Designing a nanobody against a KTSC domain-containing protein

The target was a small KTSC domain-containing protein from the bacterial family Pectobacteriaceae, and the sequence used may represent one domain of it. The site of interest comprised helical segments near each end of the chain, with adjoining strand and loop residues.

Target sequence: MSKMNFEQREIRRAMTGRKYVSDINHPAEIAVTVFDVRKAGRGLSVLFHIGQTSDYLGLREFLRRYPHMIED

The binder was a 124-residue nanobody, numbered sequentially rather than by an antibody scheme. Its three variable loops are called CDR1, CDR2 and CDR3.

Starting sequence: QVQLQQSGGGLVQAGGSLRLSCAASGRTSSIIGMGWFRQAPGKEREFVGGIGMDDGSTTYADSVRGRFTISRDDAKATVYLQMNSLKPEDTAVYYCATLGFEEDNGPLTLTRIWGQGTQVTVSS

Backbone model:
Amino acid sequence: MSKMNFEQREIRRAMTGRKYVSDINHPAEIAVTVFDVRKAGRGLSVLFHIGQTSDYLGLREFLRRYPHMIED
Amino acid sequence: QVQLQQSGGGLVQAGGSLRLSCAASGRTSSIIGMGWFRQAPGKEREFVGGIGMDDGSTTYADSVRGRFTISRDDAKATVYLQMNSLKPEDTAVYYCATLGFEEDNGPLTLTRIWGQGTQVTVSS
């Protein structure tokens, strides 16, 4: 299995444990919590909790859907 | 908006040492990592090494491990590449680069900024 390169590891460190929302002002919006970032082919897959389940998206798609990082 | 200023470089004999610097200015708090790359004539740009800005962890390419050391100035967003035991095959233009998350007025954007490059020439 190919190991992550330097940039991929830094992205994982920066994103893991953080919460993201699609609209920072939307009261019904669910914050998702990233719990890992893994290599997927030549790119990255962002693994996150949403509600009581988990899902994943490619990095570009994740940031398009959940573009606003928020603090705890 | 981050600006990078490289310094150092030049001509050195094989076995010698050289120290490169890369100073970041602007929104440096958005930087999550800084790295060094190099490109020799007729070859593709290759990763040399990098340092995480949060924990200071370093990573090196196999070709330079044990000879090159990356460090940072904790008071500044400046990183250094100490190159020891230089070989003619280390001859290249060296680039520093940042990786950061930029949040200007909207969505978070992953960006990479490159320095201007500096020539390192190692003579036999």

Nothing was tested at the bench, and all structures and binding outcomes were computed. A script chose the replacements, always in the binder, and each variant was compared with the running best. The starting design could not be placed reliably on the target.

Trial 1 made one replacement in each loop: Ile32Met, Gly50Arg and Leu108Asn. None of the old residues had a known contact. Swapping these in was predicted to leave a weaker binder. The variant had no dependable placement either, so contacts could not explain the difference, and the starting design was retained.

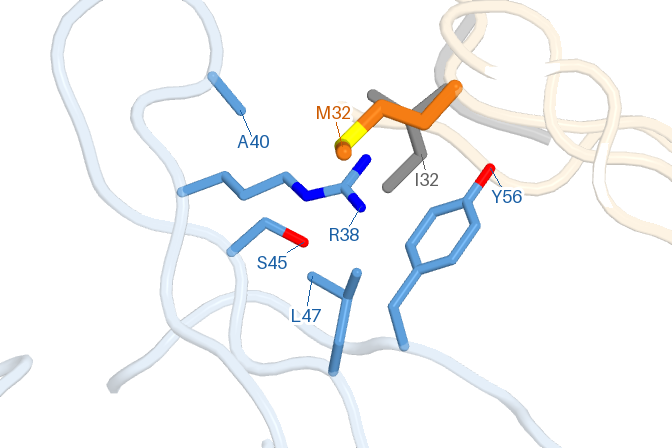
Ile32Met, with the old binder laid onto the new pose near target Arg38, Leu47 and Tyr56; close-ups show old side chains in gray, new ones in orange and target residues in blue. These views use one predicted model apiece and draw its polar contacts as dashes; some don't hold up in repeat predictions, and the text doesn't count them.

Trial 2 combined Gly33Ser in CDR1 with Pro107Tyr and Leu110Ile in CDR3, again with no established contacts. Together they appeared to favor predicted binding greatly, and the variant became the running best. A defined complex emerged, with Ser33 against target Phe6 and Glu10, Tyr107 against target Arg64 and Pro67, and Ile110 among target Ile11, Leu59 and Leu63. Burying isoleucine in that hydrophobic patch plausibly helped, although no replacement could be credited alone.

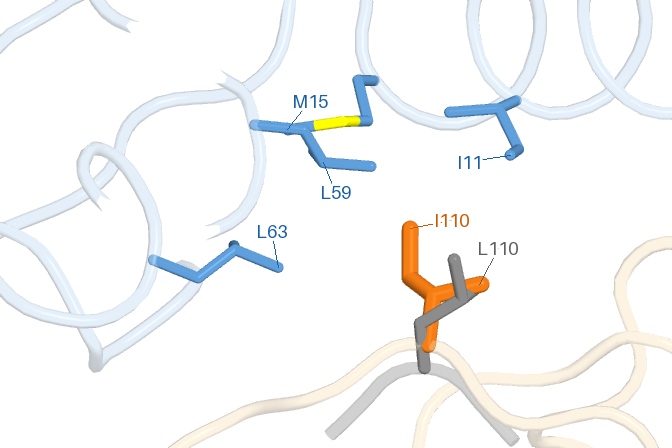
Leu110Ile beside target Ile11, Met15, Leu59 and Leu63.

Trial 3 introduced Gly50Thr, Met53Pro, Gly106Asp and Arg112Tyr. The first three old residues only grazed the target, at Phe6, Glu10 and the Pro67–His68 pair respectively, while Arg112 formed a salt bridge with target Glu7. Predicted binding dropped sharply, and the set was discarded. The binder no longer had a clear position. Losing the charge pair may have contributed, as may restricting the backbone with a proline and two fewer glycines.

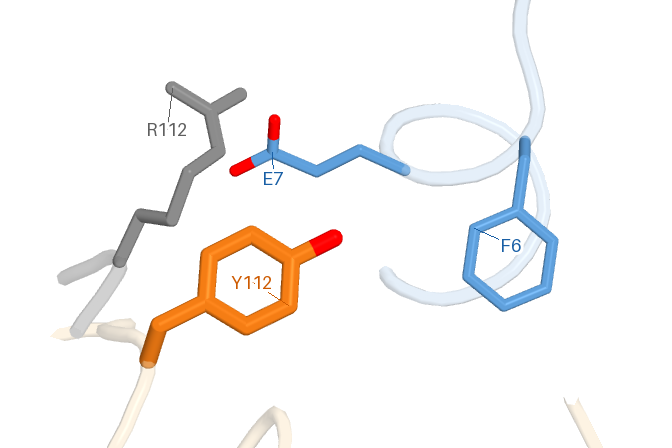
Arg112Tyr beside target Phe6 and Glu7.

Trial 4 made Asp55Thr, Leu99Val and Phe101Leu. Asp55 formed a salt bridge with target Arg13, though it also lay near the like-charged Glu10. Leu99 touched target Glu7 and Ile11, and Phe101 touched target Ala14 and Met69. Following these replacements, modelled binding was greatly reduced, and none was kept. The complex became uncertain, perhaps because a charge was removed just as two hydrophobic side chains were made smaller.

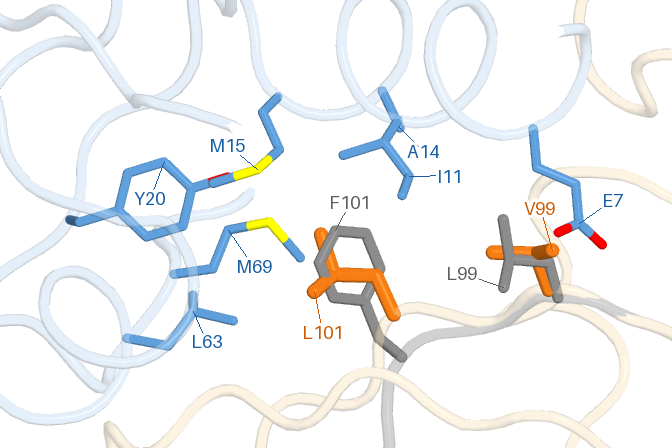
Phe101Leu and Leu99Val, with the variant laid onto the earlier pose near target Glu7, Ile11, Ala14 and Met69.

Trial 5 tested Leu108Ile alone, where leucine rested against target Leu63 and Pro67. In the model, the mutant looked like a step backward and was set aside. Isoleucine kept Pro67 but lost Leu63. The two amino acids are isomers, but isoleucine branches closer to the backbone, a shape that probably fitted this surface less well.

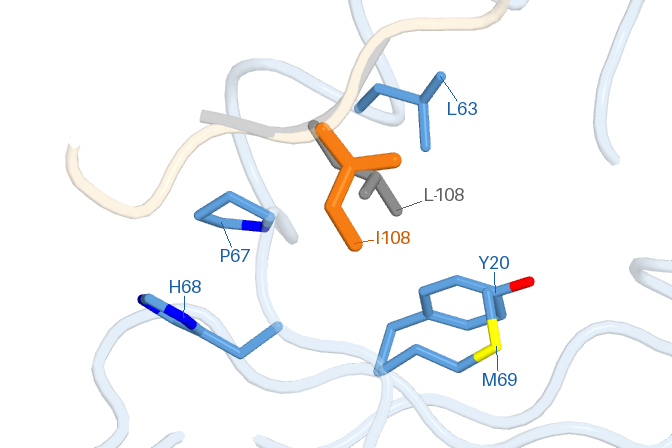
Leu108Ile beside target Tyr20, Leu63, Pro67 and Met69.

Trial 6 made Ile32Asn, replacing a side chain that lay against target Glu10 and Ala14. Swapping in asparagine was expected to leave a much weaker binder, so isoleucine stayed. The variant could not be positioned with confidence. An amide was probably a poor cover for the methyl group of Ala14 and the nonpolar stem of Glu10.

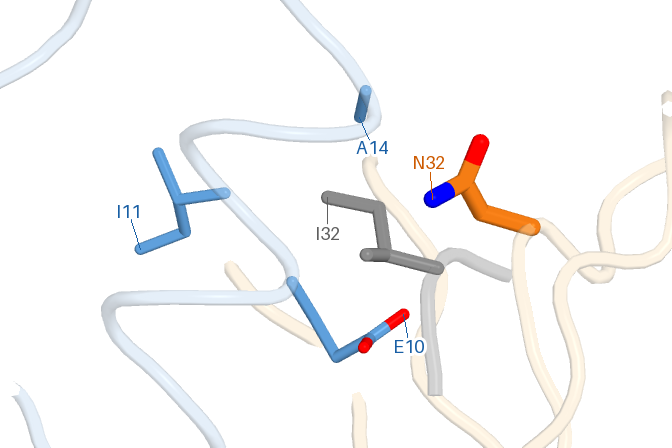
Ile32Asn beside target Glu10, Ile11 and Ala14.

Trial 7 made Gly50Asn, at a residue that just brushed target Phe6. Taken on its own, it appeared to disfavor predicted binding strongly and was rejected. No reliable complex remained. Glycine may have left room for the target's aromatic ring, a reading consistent with the poor showing of the variants containing arginine or threonine here.

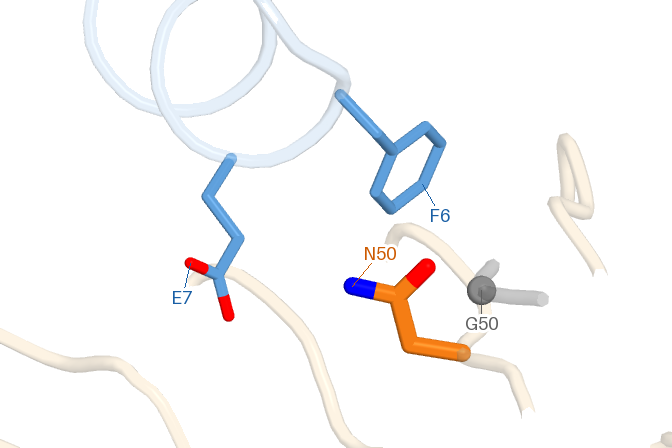
Gly50Asn beside target Phe6 and Glu7.

Trial 8 combined Gly52Ile, Phe101Tyr, Tyr107Val and Leu108Met. Gly52 lightly touched target Phe6 and Glu10, while the other three held target Ala14 and Met69, Arg64 and Pro67, and Leu63 and Pro67, respectively. Computed binding fell, and the running best stood. The binder had shifted, bringing Ile52 against target Phe6, Arg9 and Glu10, and Val107 to target Ile24. Tyr101 hydrogen-bonded to the backbone of target Ala14, and Met108 made a backbone hydrogen bond with target Met69. These gains apparently did not repay the loss of the old contacts at 107 and 108 and of the Asp55 salt bridge.

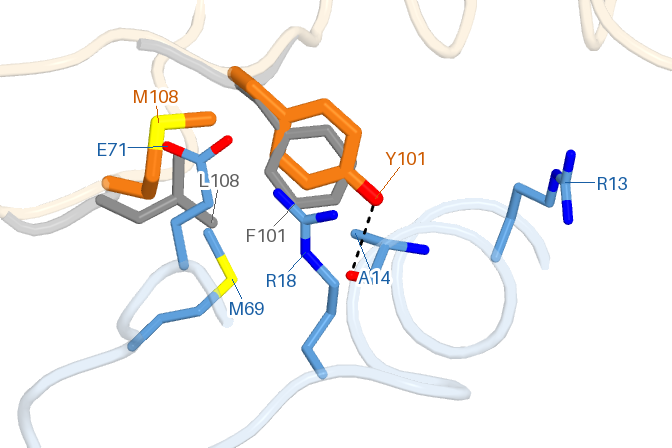
Phe101Tyr and Leu108Met, with the old binder laid onto the new pose near target Ala14, Arg18, Met69 and Glu71.

Trial 9 isolated Phe101Leu, at the ring spanning target Ala14 and Met69. Following this replacement, predicted binding was much reduced, and phenylalanine was retained. Leucine reached Met69 but not Ala14, and new contacts from binder Ile32 to target Ile11 and binder Leu108 to target Tyr20 did not compensate. A broad ring seemed necessary to bridge the gap, so this replacement may also have accounted for much of the loss in trial 4.

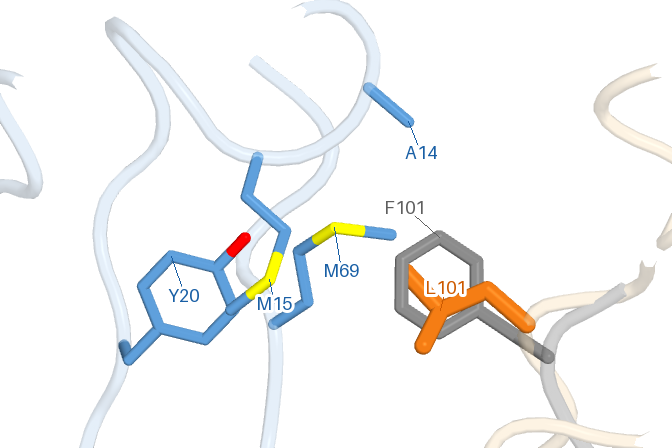
Phe101Leu beside target Ala14, Met15, Tyr20 and Met69.

Trial 10 made Ser33Leu, Leu108Gln, Ile110Val and Arg112His. Ser33 adjoined target Phe6 and Glu10, Leu108 and Ile110 shared the hydrophobic surface around target Leu63, and Arg112 paired with target Glu7. The mutant looked like a long step backward in the prediction and was dropped. Its placement was unresolved. Crowding at 33, reduced hydrophobic contact at 108 and 110, and the exchange of arginine for mostly neutral histidine were all possible causes.

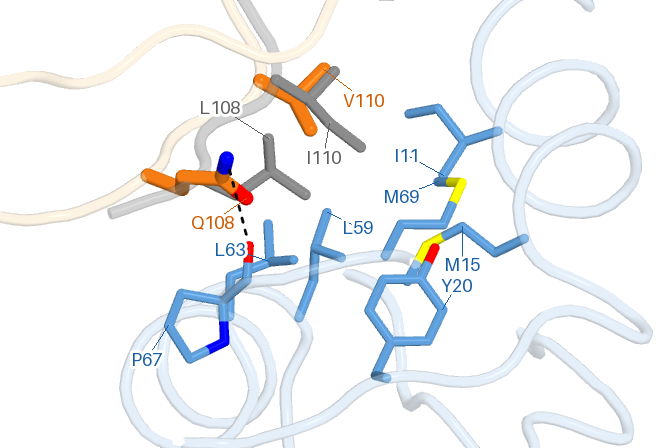
Ile110Val and Leu108Gln beside target Ile11, Leu59, Leu63 and Pro67.

Trial 11 made Ile32Asp, returning to the contact with target Glu10 and Ala14. The model indicated that aspartate would leave a far weaker binder, and it was not adopted. Again no trustworthy complex formed. Repulsion from Glu10 was possible, but neutral asparagine had also fared badly, making lost hydrophobic contact the simpler explanation for both.

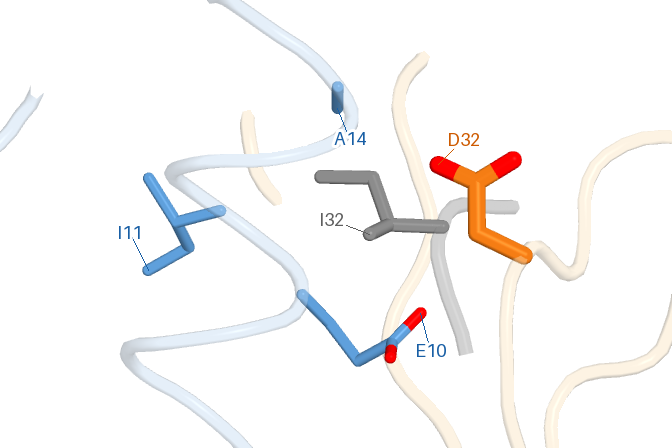
Ile32Asp beside target Glu10, Ile11 and Ala14.

Trial 12 made Asp54Arg in CDR2, where aspartate had only a glancing contact with target Arg13. By itself, it appeared to favor predicted binding, and the variant became the running best. Arg54 lay against Arg13, and binder Phe101 gained contact with target Met15. Charge did not explain the result, since the new arginine also sat near target Arg18. Its greater reach and contact area may have outweighed the repulsion.

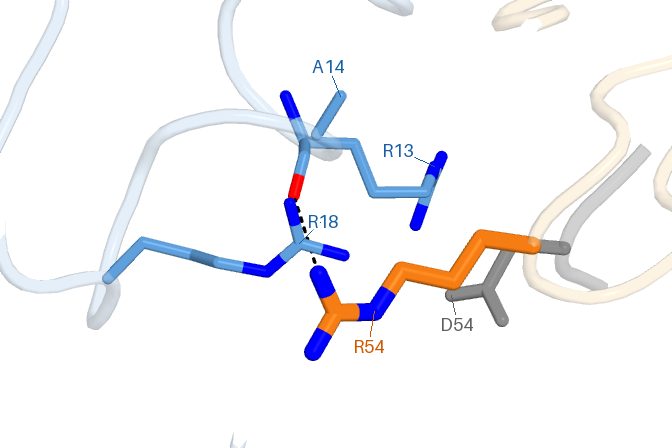
Asp54Arg beside target Arg13, Ala14 and Arg18.

Trial 13 combined Met34Val, Gly100Arg, Glu103Arg and Asn105Gly. Met34 skimmed target Phe6, and the others had no persistent contact. Predicted binding rose, and all four were carried forward. Val34 still skimmed Phe6, Arg100 and Gly105 made no lasting contact, and Arg103 hydrogen-bonded to the backbone of target Pro67. Binder Arg54 now hydrogen-bonded to the backbone of target Arg13, Ala14 and Thr16 and formed a salt bridge with target Asp72, while binder Asp55 no longer lay close to target Glu10. Arginine's ability to donate hydrogen bonds to exposed carbonyls may have helped, though the four replacements were not tested separately.

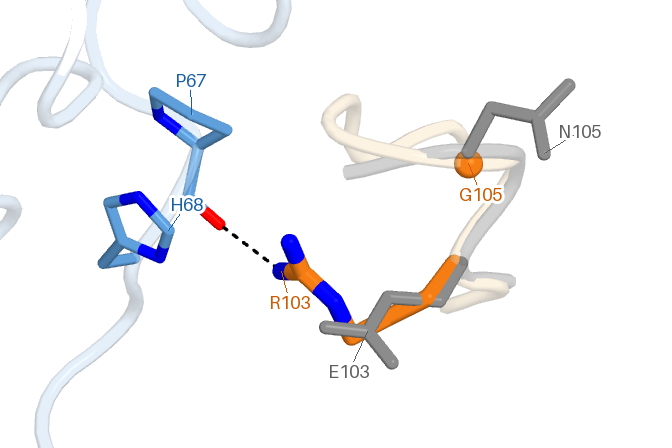
Glu103Arg and Asn105Gly beside target Pro67 and His68.

Trial 14 made Asp55Asn, Leu99Tyr and Tyr107Leu. The old residues supplied, in turn, the salt bridge to target Arg13, contacts with target Glu7 and Ile11, and contact with target Arg64. Afterward, computed binding was severely reduced, and the set was rejected. Asn55 touched Arg13 without pairing charges, Tyr99 lost Ile11, and Leu107 had no stable partner. Each had given up an interaction, so the cost may have been shared.

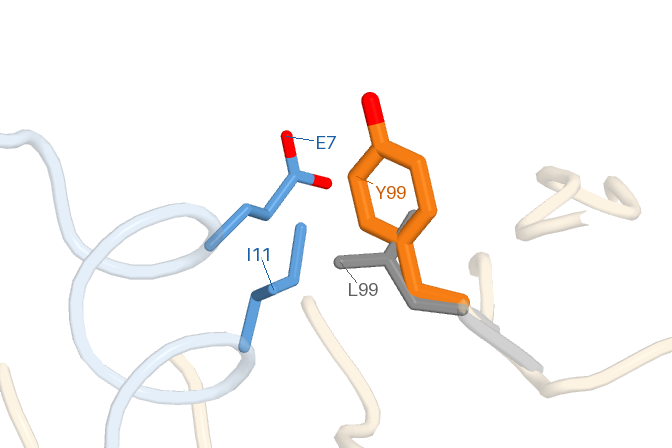
Leu99Tyr beside target Glu7 and Ile11.

Trial 15 introduced Ser30Gly, Arg54Asn, Arg103Lys and Ile110Leu. Ser30 had no regular contact, the arginines held the target backbone, and Ile110 touched target Ile11, Leu59 and Leu63. The modelled mutant looked like a major setback and was not kept. Gly30 and Asn54 made no sustained contact, Lys103 merely grazed target His68, and Leu110 retained only Ile11. Binder Phe101 also lost target Ala14. The results suggested that lysine's charge could not substitute for arginine's hydrogen-bonding geometry, nor leucine's size for isoleucine's shape, though neither was tested alone.

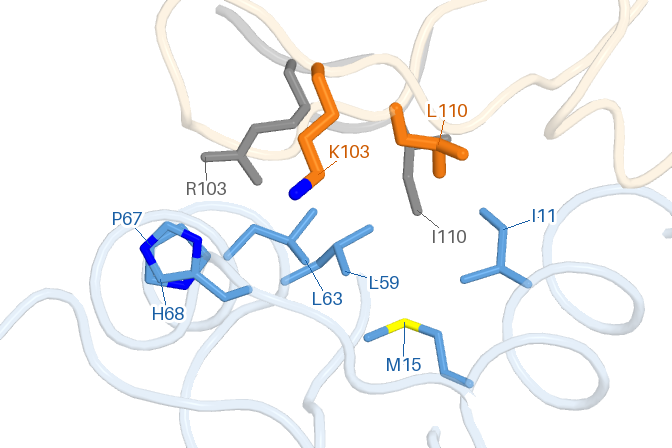
Ile110Leu and Arg103Lys beside target Ile11, Leu59, Leu63, Pro67 and His68.

Trial 16 made Ser33Ile, Arg103Thr and Tyr107Arg, at residues touching target Phe6 and Glu10, the Pro67 backbone, and Arg64, respectively. Swapping these in was predicted to leave a much weaker binder, and the running best remained. The model found no convincing arrangement. Isoleucine may have crowded position 33, threonine was probably too short to reach Pro67, and Arg107 risked repulsion from Arg64.

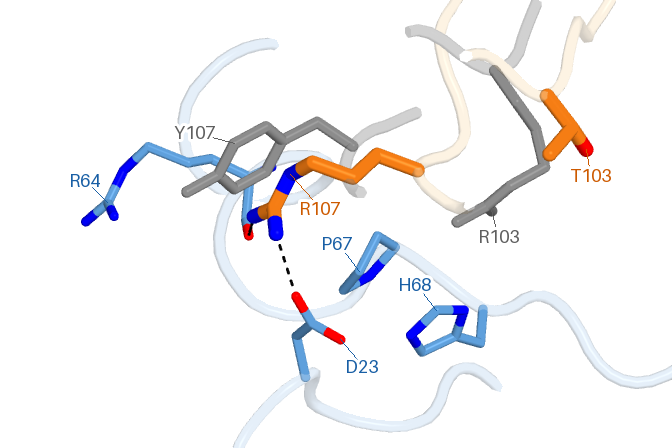
Tyr107Arg and Arg103Thr beside target Asp23, Arg64, Pro67 and His68.

Trial 17 combined Gly52Ser, Met53Trp, Arg103Asn and Arg112Tyr. Gly52 brushed target Phe6 and Glu10, Met53 had no firm contact, and the arginines engaged target Pro67 and Glu7. As a group, they appeared to disfavor predicted binding and were discarded. Ser52 hydrogen-bonded to target Glu10 and Arg13, Trp53 grazed Glu10, and Tyr112 hydrogen-bonded to Glu7. These additions probably failed to offset the lost salt bridge at 112 and the lost hydrogen bond at 103, where asparagine scarcely reached Pro67.

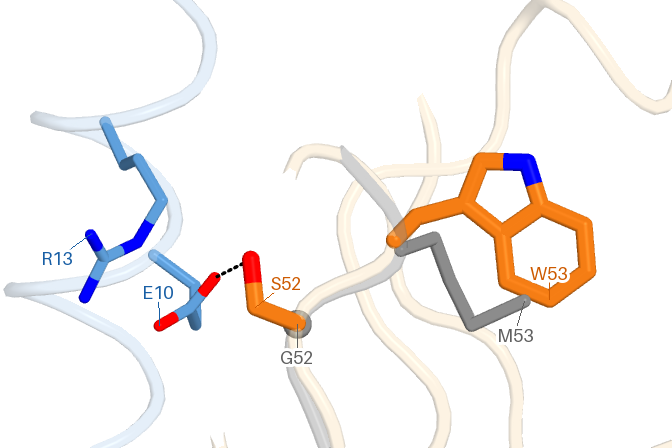
Gly52Ser and Met53Trp beside target Glu10 and Arg13.

The best design overall came from trial 13 and carried Gly33Ser, Met34Val, Asp54Arg, Gly100Arg, Glu103Arg, Asn105Gly, Pro107Tyr and Leu110Ile. It was predicted to bind far better than the starting design, although confidence in its interface was only moderate.

Final sequence: QVQLQQSGGGLVQAGGSLRLSCAASGRTSSIISVGWFRQAPGKEREFVGGIGMRDGSTTYADSVRGRFTISRDDAKATVYLQMNSLKPEDTAVYYCATLRFERDGGYLTITRIWGQGTQVTVSS

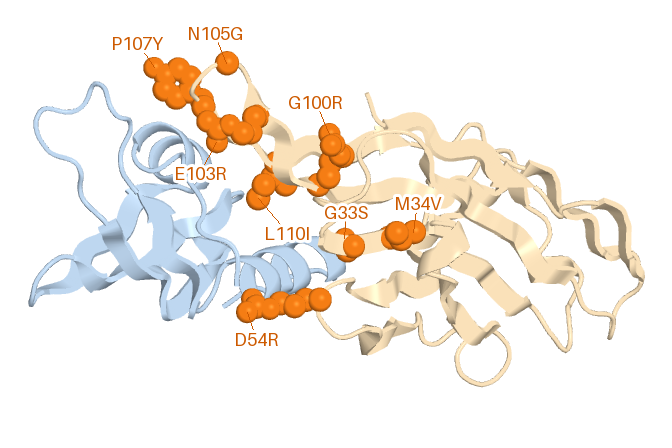
The whole final complex, with the target in pale blue, the binder in pale orange and side chains that differ from the start as orange spheres.

The predictions favored close hydrophobic contact with the target's helices. Single replacements supported isoleucine at binder position 32 against target Glu10 and Ala14, a phenylalanine ring at 101 across target Ala14, Met15 and Met69, and leucine at 108 against target Leu63 and Pro67. Combined replacements suggested keeping Leu99 against target Ile11, Ile110 among target Ile11, Leu59 and Leu63, and Tyr107 beside target Arg64. Target Phe6, flanked by binder Phe47 and Thr59, seemed to need small neighbors at binder positions 33 and 50.

Around this core, the predictions favored long arginines at 54 and 103 to reach the target backbone, with binder Asp55 paired to target Arg13 and binder Arg112 to target Glu7. They argued against polar residues at 32, added bulk at 33 or 50, a smaller side chain at 101, and giving up salt bridges for new hydrogen bonds. Even exchanges between leucine and isoleucine called for caution, because this surface appeared to select for shape as well as hydrophobicity.